Designing a minibinder for an archaeal cobalt chelatase

The target is a cobalt chelatase from Archaea, or possibly one domain of it: MKDIDSLASMYVCDSCCCGNTEKGHKEVPVNKLKIAWKKEKLDKKVNLIISNCLGYCSLHNVTMLKNGSKKTWIGKLNSREHFEAVITWAHSVAEFGNKAKLPNILVPHLFLPSDI

The starting design is an 88-residue minibinder: GRAEEERLIRETKRYLREAEALSPEEAIERGLRLIRQFAEAGSDDLEVLEAYQRVLAYVLHEFELSPSDRQALERIAAEVNRRAAPLQ

Co-folded model of the target and the binder:
């Protein structure tokens, strides 16, 4: 049975160690992400949530996709290309839903909370 | 002491594994109980602070909370994050 709140949600942490340039961490490009989400009605298909701490701030910067009951976690996002790939990932989720593929550049950044 | 800290870390890991199978009411109650125990312990150990961050984040992100409860937990999370940040 489908959940009425069935849109996938992309949680992008911008708190604590995430985006903390004073500690040398990559700035999270919040405005660029918000602009990207407004294009082609992406914001109508995938929620962008600029989030407080997700509990794994030592892996800064962290993003988590929640799609139904499935959570996909990526961490150590430290380049513009990583965040551009997050945008690409969101478009794939908008088009293919649960068949969306994680961009290859992000695959090494996957982590399992149970391993932490 | 250290035994209490290890118990809190262990219980938090169990909670995060099991909470999905609990009713929302029971999951909130257990999460809040852990949060109170972390607050009473007052530890600045990084592993303890990380477990504390995780239960706070879980409760804040997984459940609908009253606005006042959400605000209170967000203030606690901000303080825990501030204490953990120099160590992370």

All the structures here, and the effect of every swap on binding, come from computational prediction and have not been measured.

Begin with the binder's Arg54, in helix 3, which lies against the target's Gly55 and Tyr56 and hydrogen-bonds to the Gly55 backbone. Does predicted binding rise after R54Q? No, it falls, and the starting design remains the parent sequence, the one on which the next swap is made. The variant cannot be placed on the target with confidence. Glutamine can donate a hydrogen bond, but it probably lacks the reach to do arginine's job here.

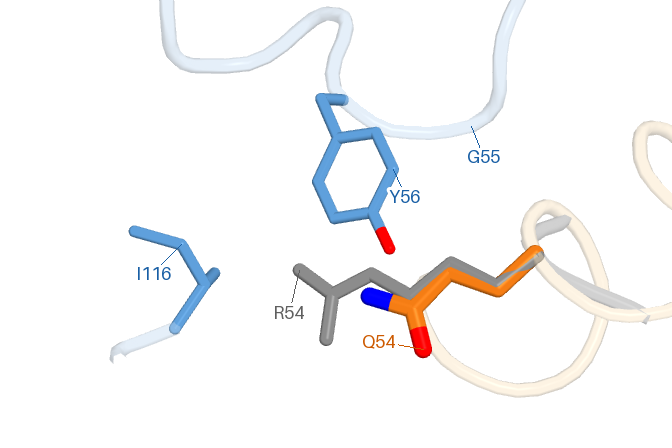
R54Q near the target's Gly55, Tyr56 and Ile116, with the variant laid onto the parent's pose, the old side chain gray, the new one orange and target residues blue. The close-ups each come from a single predicted structure, whose polar contacts are dashed; some don't hold up in repeat predictions, and the text doesn't count them.

The binder's Phe63 sits in the loop after helix 3 and has no steady contact with the target. Does F63D help or hurt? It is predicted to help, and it joins the parent sequence. Asp63 forms a salt bridge with the target's Lys66, which the binder's Glu62 gives up. Binder helix 1 also comes into play: Leu16 meets the target's Pro113, Arg17 meets Ser114, and Glu20 hydrogen-bonds to the Lys71 backbone. Meanwhile the binder's His61 leaves the target's Cys53 and Leu54. An acid facing this lysine-rich strand seems to settle the binder into a better position.

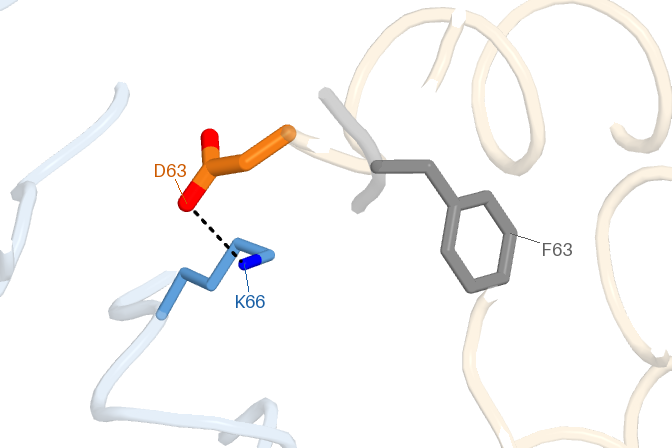
F63D beside the target's Lys66, with the earlier binder laid onto the new pose.

Glu18, in the binder's first helix, has no regular partner on the target. Could you tell me whether E18D improves affinity? No, predicted affinity is about steady, and the swap is not kept. Asp18 finds no partner either. Elsewhere, the binder's His61 gains a hydrogen bond to the target's Ser51, while its Gln88 loses one to Lys23. Shortening a side chain outside the interface while keeping its charge probably matters little.

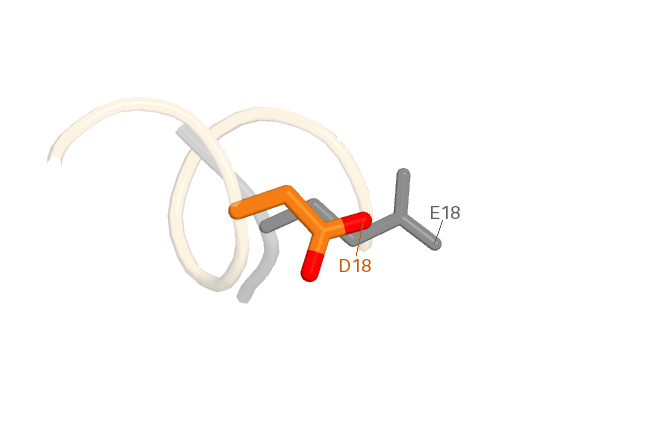
E18D, with no target residue near enough to be drawn.

At the binder's tail, Gln88 rests on the target's Cys57 and hydrogen-bonds through its backbone to Lys23. Would Q88W be a step backward? Yes, modelled binding worsens sharply, so glutamine stays. No reliable arrangement of the complex emerges. Tryptophan could in principle make the same backbone bond, so the trouble is more likely its bulky ring, which these target loops may not accommodate.

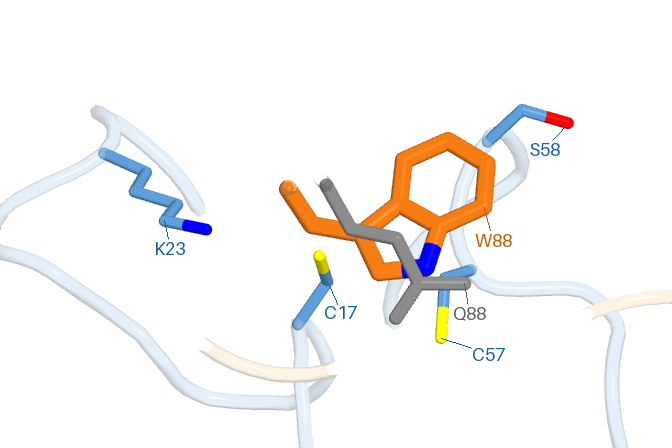
Q88W with the target's Cys17, Lys23, Cys57 and Ser58.

Back in helix 1, the binder's Leu16 leans on the target's Pro113. How, does L16M change binding? It leaves predicted binding much as it is, and the parent sequence stands. Met16 still touches Pro113, while the binder's His61 trades its contact with the target's Met64 for a hydrogen bond to Ser51. One medium-sized hydrophobic side chain apparently serves as well as another against the proline ring.

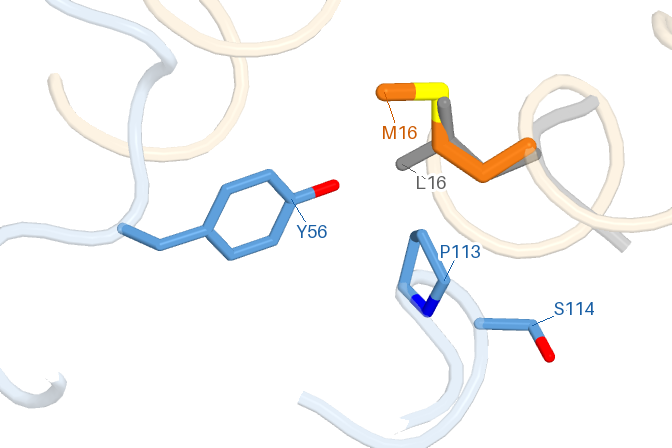
L16M near the target's Tyr56, Pro113 and Ser114.

The binder's Ala57, in helix 3, sits against the target's Leu54. Can you tell me whether A57D improves or worsens binding? It worsens it greatly in the prediction, and the swap is dropped. The variant has no convincing bound position. A methyl group suits a close approach to leucine, whereas aspartate would probably crowd the spot and bury a charge with nothing to balance it.

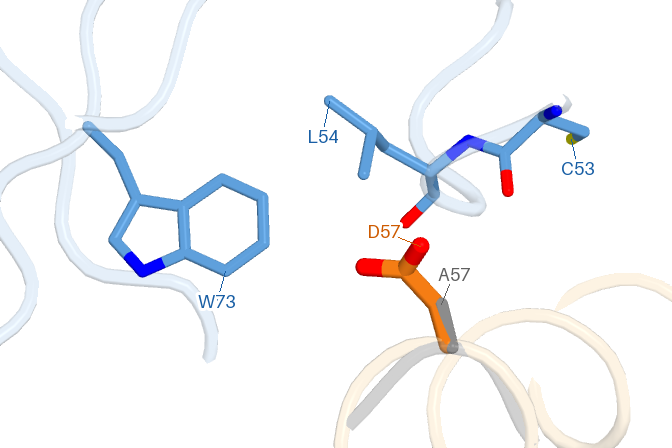
A57D laid onto the parent's pose, with the target's Cys53, Leu54 and Trp73.

Next door, the binder's Tyr58 lies against the target's Lys71. Does modelled binding rise after Y58W? Yes, it rises, and the parent sequence now carries both F63D and Y58W. Trp58 keeps the Lys71 contact and also reaches the target's Trp73. The larger ring likely covers more nonpolar surface, spanning the lysine's carbon chain and the nearby aromatic side chain.

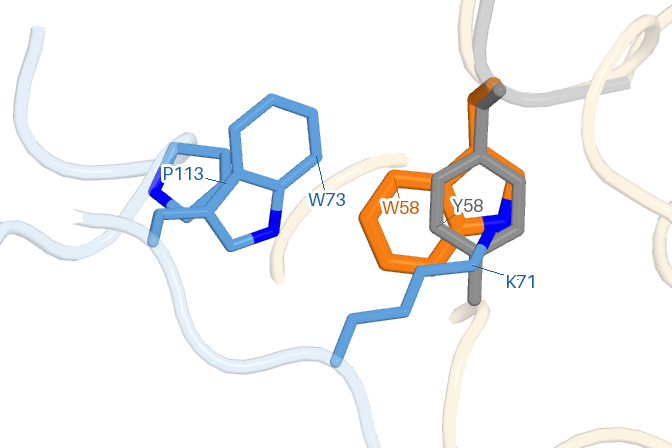
Y58W with the target's Lys71, Trp73 and Pro113.

This step returns to the binder's Arg54, which still hydrogen-bonds to the target's Gly55 backbone and now touches Ile116 as well as Gly55 and Tyr56. Does R54L help or hurt? It is predicted to hurt badly, and arginine is retained. Where the variant would sit is uncertain. Leucine offers nonpolar surface but no side-chain hydrogen bond. Since glutamine also fell short, the site seems to need arginine's combination of length and a charged, hydrogen-bonding tip.

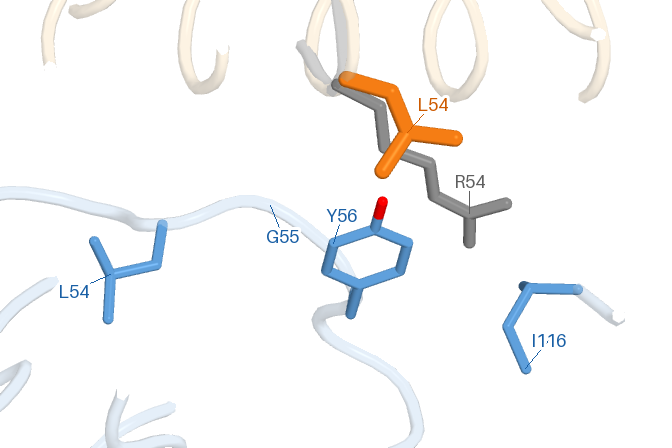
R54L with the target's Leu54, Gly55, Tyr56 and Ile116.

In the loop after helix 3, the binder's Glu62 forms a salt bridge with the target's Lys71. Would you say that E62D improves affinity? No, computed affinity drops, and the parent sequence is unchanged. Asp62 makes no lasting contact, although the binder's Trp58 picks up one with the target's Pro113. The charge is the same, but the side chain is one carbon shorter, apparently too short to hold the lysine.

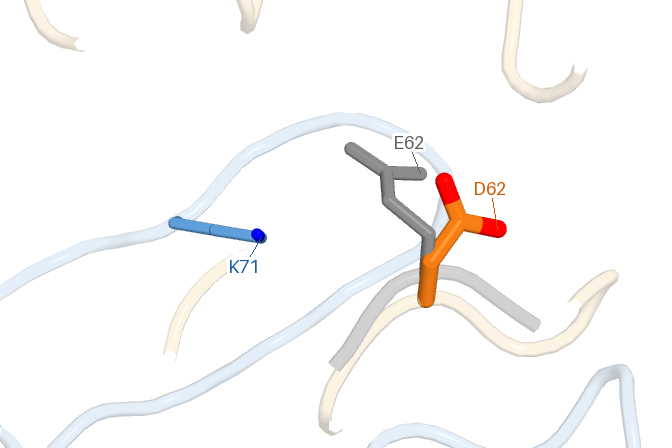
E62D and the target's Lys71.

Its neighbor in the binder, Asp63, pairs with the target's Lys66. What does D63L do to binding? It severely erodes predicted binding, so aspartate stays. The prediction no longer settles on a trustworthy complex. Leucine is roughly the shape of aspartate but cannot form a salt bridge. With both leucine and the original phenylalanine faring worse than aspartate, charge is the likely reason.

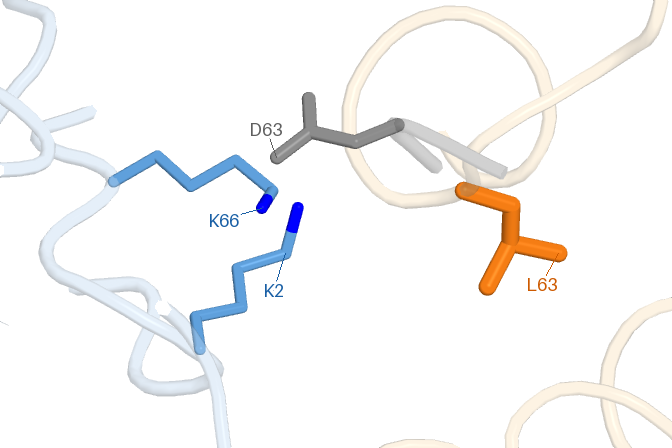
D63L laid onto the parent's pose, with the target's Lys2 and Lys66.

The binder's Gln53, in helix 3, only grazes the target's Cys16, Cys53 and Gly55. Would Q53R set this binder back? Yes, binding is expected to be far worse, and the swap is discarded. Arg53 does settle against Cys53, but the binder's Glu20 loses touch with the target's Ser69, and its Gln88 with Cys57. The longer, charged side chain may disturb the fit elsewhere, though these small changes hardly explain so large a drop.

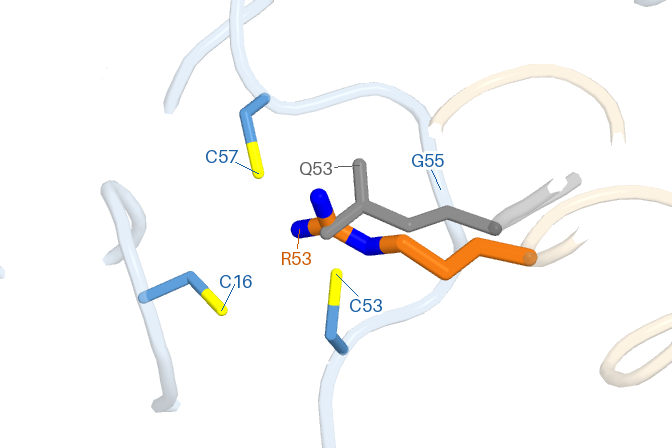
Q53R among the target's Cys16, Cys53, Gly55 and Cys57.

Consider the binder's Glu62 again, with its salt bridge to the target's Lys71. Does E62Y improve or worsen binding? It worsens modelled binding by a wide margin, and glutamate is kept. Tyr62 merely brushes Lys66 and Lys71. The binder's Arg54 gains a hydrogen bond to the target's Ile116 backbone, and its Trp58 gains a backbone hydrogen bond to Lys71 and a contact with Pro113, while its Glu20 leaves Ser69. Those additions do not seem to make up for the salt bridge, which both replacements at position 62 lose.

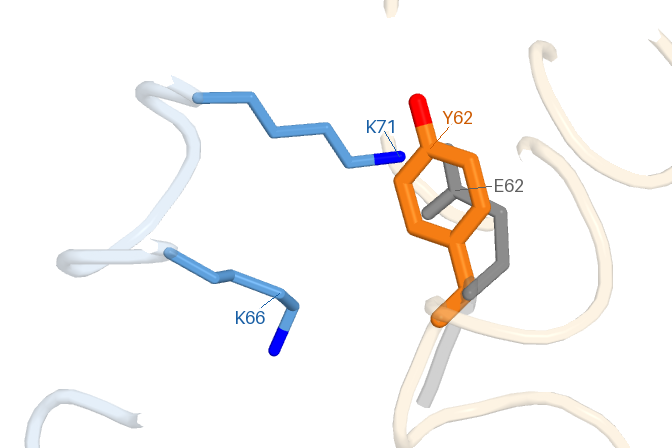
E62Y near the target's Lys66 and Lys71.

Earlier in helix 3, the binder's Glu50 makes only glancing contact with the target's Gly55 and Cys57. Does predicted binding rise after E50M? No, it falls, and the parent sequence stands. Met50 just skims Gly55, and the contacts do not account for the loss. Perhaps the negative charge is useful at a distance, or a hydrophobic side chain is poorly suited to this edge.

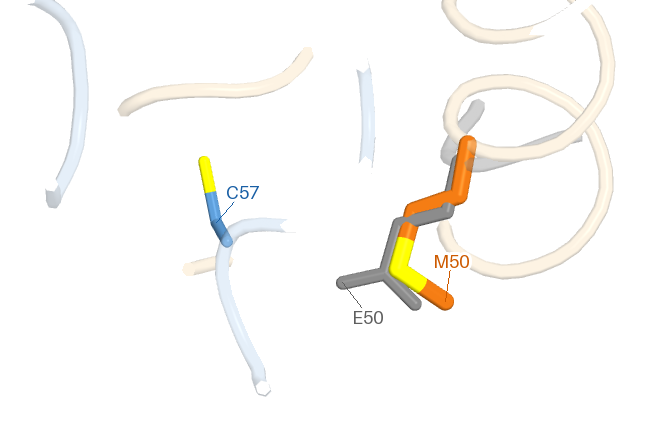
E50M and the target's Cys57.

At the end of helix 3, the binder's His61 now rests against the target's Tyr11 and Met64. Does H61T help or hurt? It is predicted to help a great deal, and it joins F63D and Y58W in the parent sequence. Thr61 keeps both contacts and adds a hydrogen bond to the target's Lys71. The binder's Trp58 backbone also bonds to Lys71, and Asn81 in helix 4 bonds to the target's Asn52, though the binder's Glu20 slips off Ser69. The smaller threonine plausibly allows a closer fit, offering a methyl group for packing and a hydroxyl for the lysine.

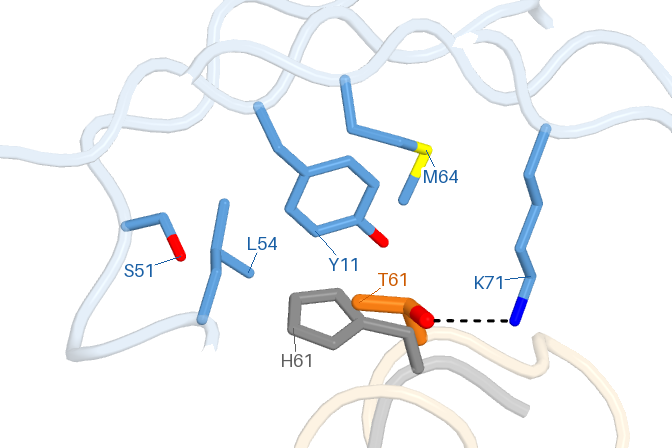
H61T with the target's Tyr11, Ser51, Leu54, Met64 and Lys71.

In this parent sequence, the binder's Leu16 touches the target's Pro113 and Ser114. Could you tell me whether L16Y improves affinity? No, predicted affinity drops steeply, and leucine stays. Tyr16 keeps both contacts and even adds the target's Tyr56 and Trp73, so touching more residues does not guarantee a better fit. The rigid ring may crowd the interface, or its hydroxyl may be awkwardly buried.

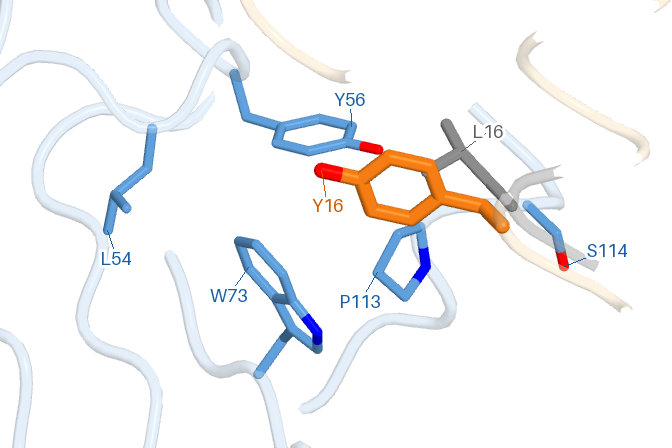
L16Y with the target's Leu54, Tyr56, Trp73, Pro113 and Ser114.

Take the same Leu16, still against the target's Pro113 and Ser114. How does L16V change binding? It leaves computed binding about where it is, and the swap is not carried forward. Valine, though smaller, reaches both residues. Taken with methionine and tyrosine, this suggests a site that accepts various modest hydrophobic side chains but has little room for an aromatic ring.

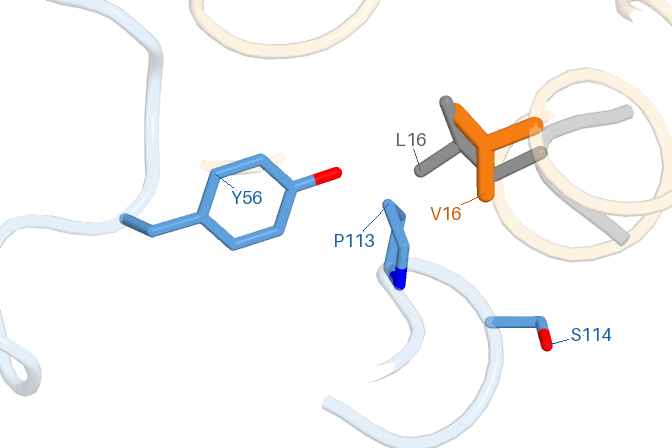
L16V near the target's Tyr56, Pro113 and Ser114.

One position along helix 1, the binder's Arg17 lies against the target's Ser114. Would R17S be a step backward? No, in the prediction it is more like standing still, and the parent sequence keeps arginine. Ser17 scarcely reaches Ser114, and the binder's Asn81 loses its hydrogen bond to the target's Asn52. Neither interaction appears to contribute much.

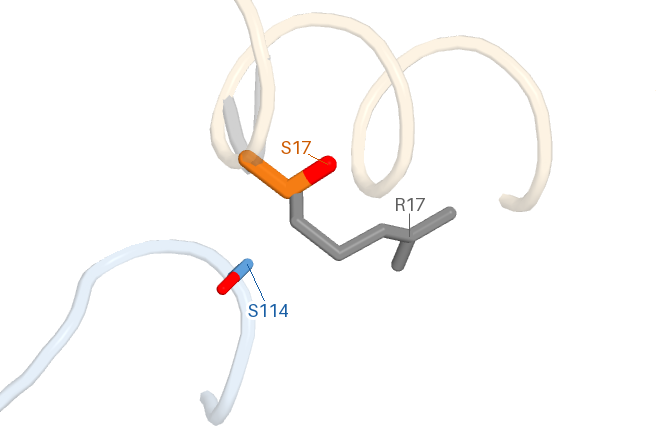
R17S beside the target's Ser114.

The best design overall carries F63D, Y58W and H61T. It has a confidently modelled interface and is predicted to bind far better than the starting design.

Its sequence is: GRAEEERLIRETKRYLREAEALSPEEAIERGLRLIRQFAEAGSDDLEVLEAYQRVLAWVLTEDELSPSDRQALERIAAEVNRRAAPLQ

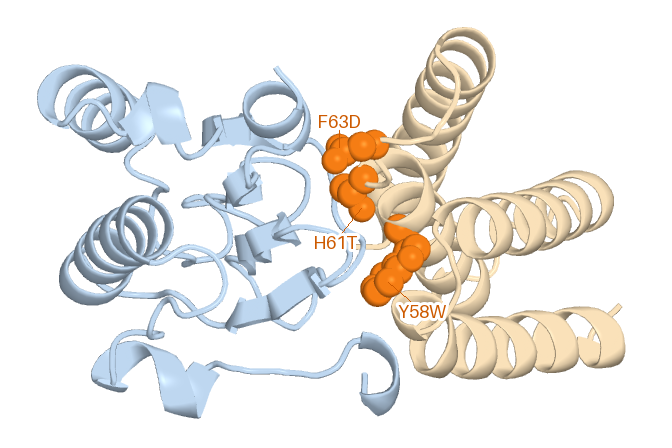
The whole final complex, with the target pale blue, the binder pale orange and the side chains changed by F63D, Y58W and H61T as orange spheres.

So what does this target want from a binder? The predictions favor an interface carried by binder helix 3 and the loop after it. Along the helix, they favor arginine at 54 to reach the target's Gly55 backbone, a small nonpolar alanine at 57 against Leu54, tryptophan at 58 across Lys71 and Trp73, and a compact threonine at 61 that touches Tyr11 and Met64 while bonding to Lys71. In the loop, they favor acids matched to the target's lysines: glutamate at 62, long enough to reach Lys71, and aspartate at 63 for Lys66.

Around that core, the predictions favor a modest hydrophobic side chain at binder position 16, glutamate at 50, and glutamine at 53 and 88, while positions 17 and 18 tolerate the swaps tried. They argue against aromatic bulk at 16 or 88, arginine at 53, an acid at 57, and any swap that gives up the arginine at 54 or either salt bridge.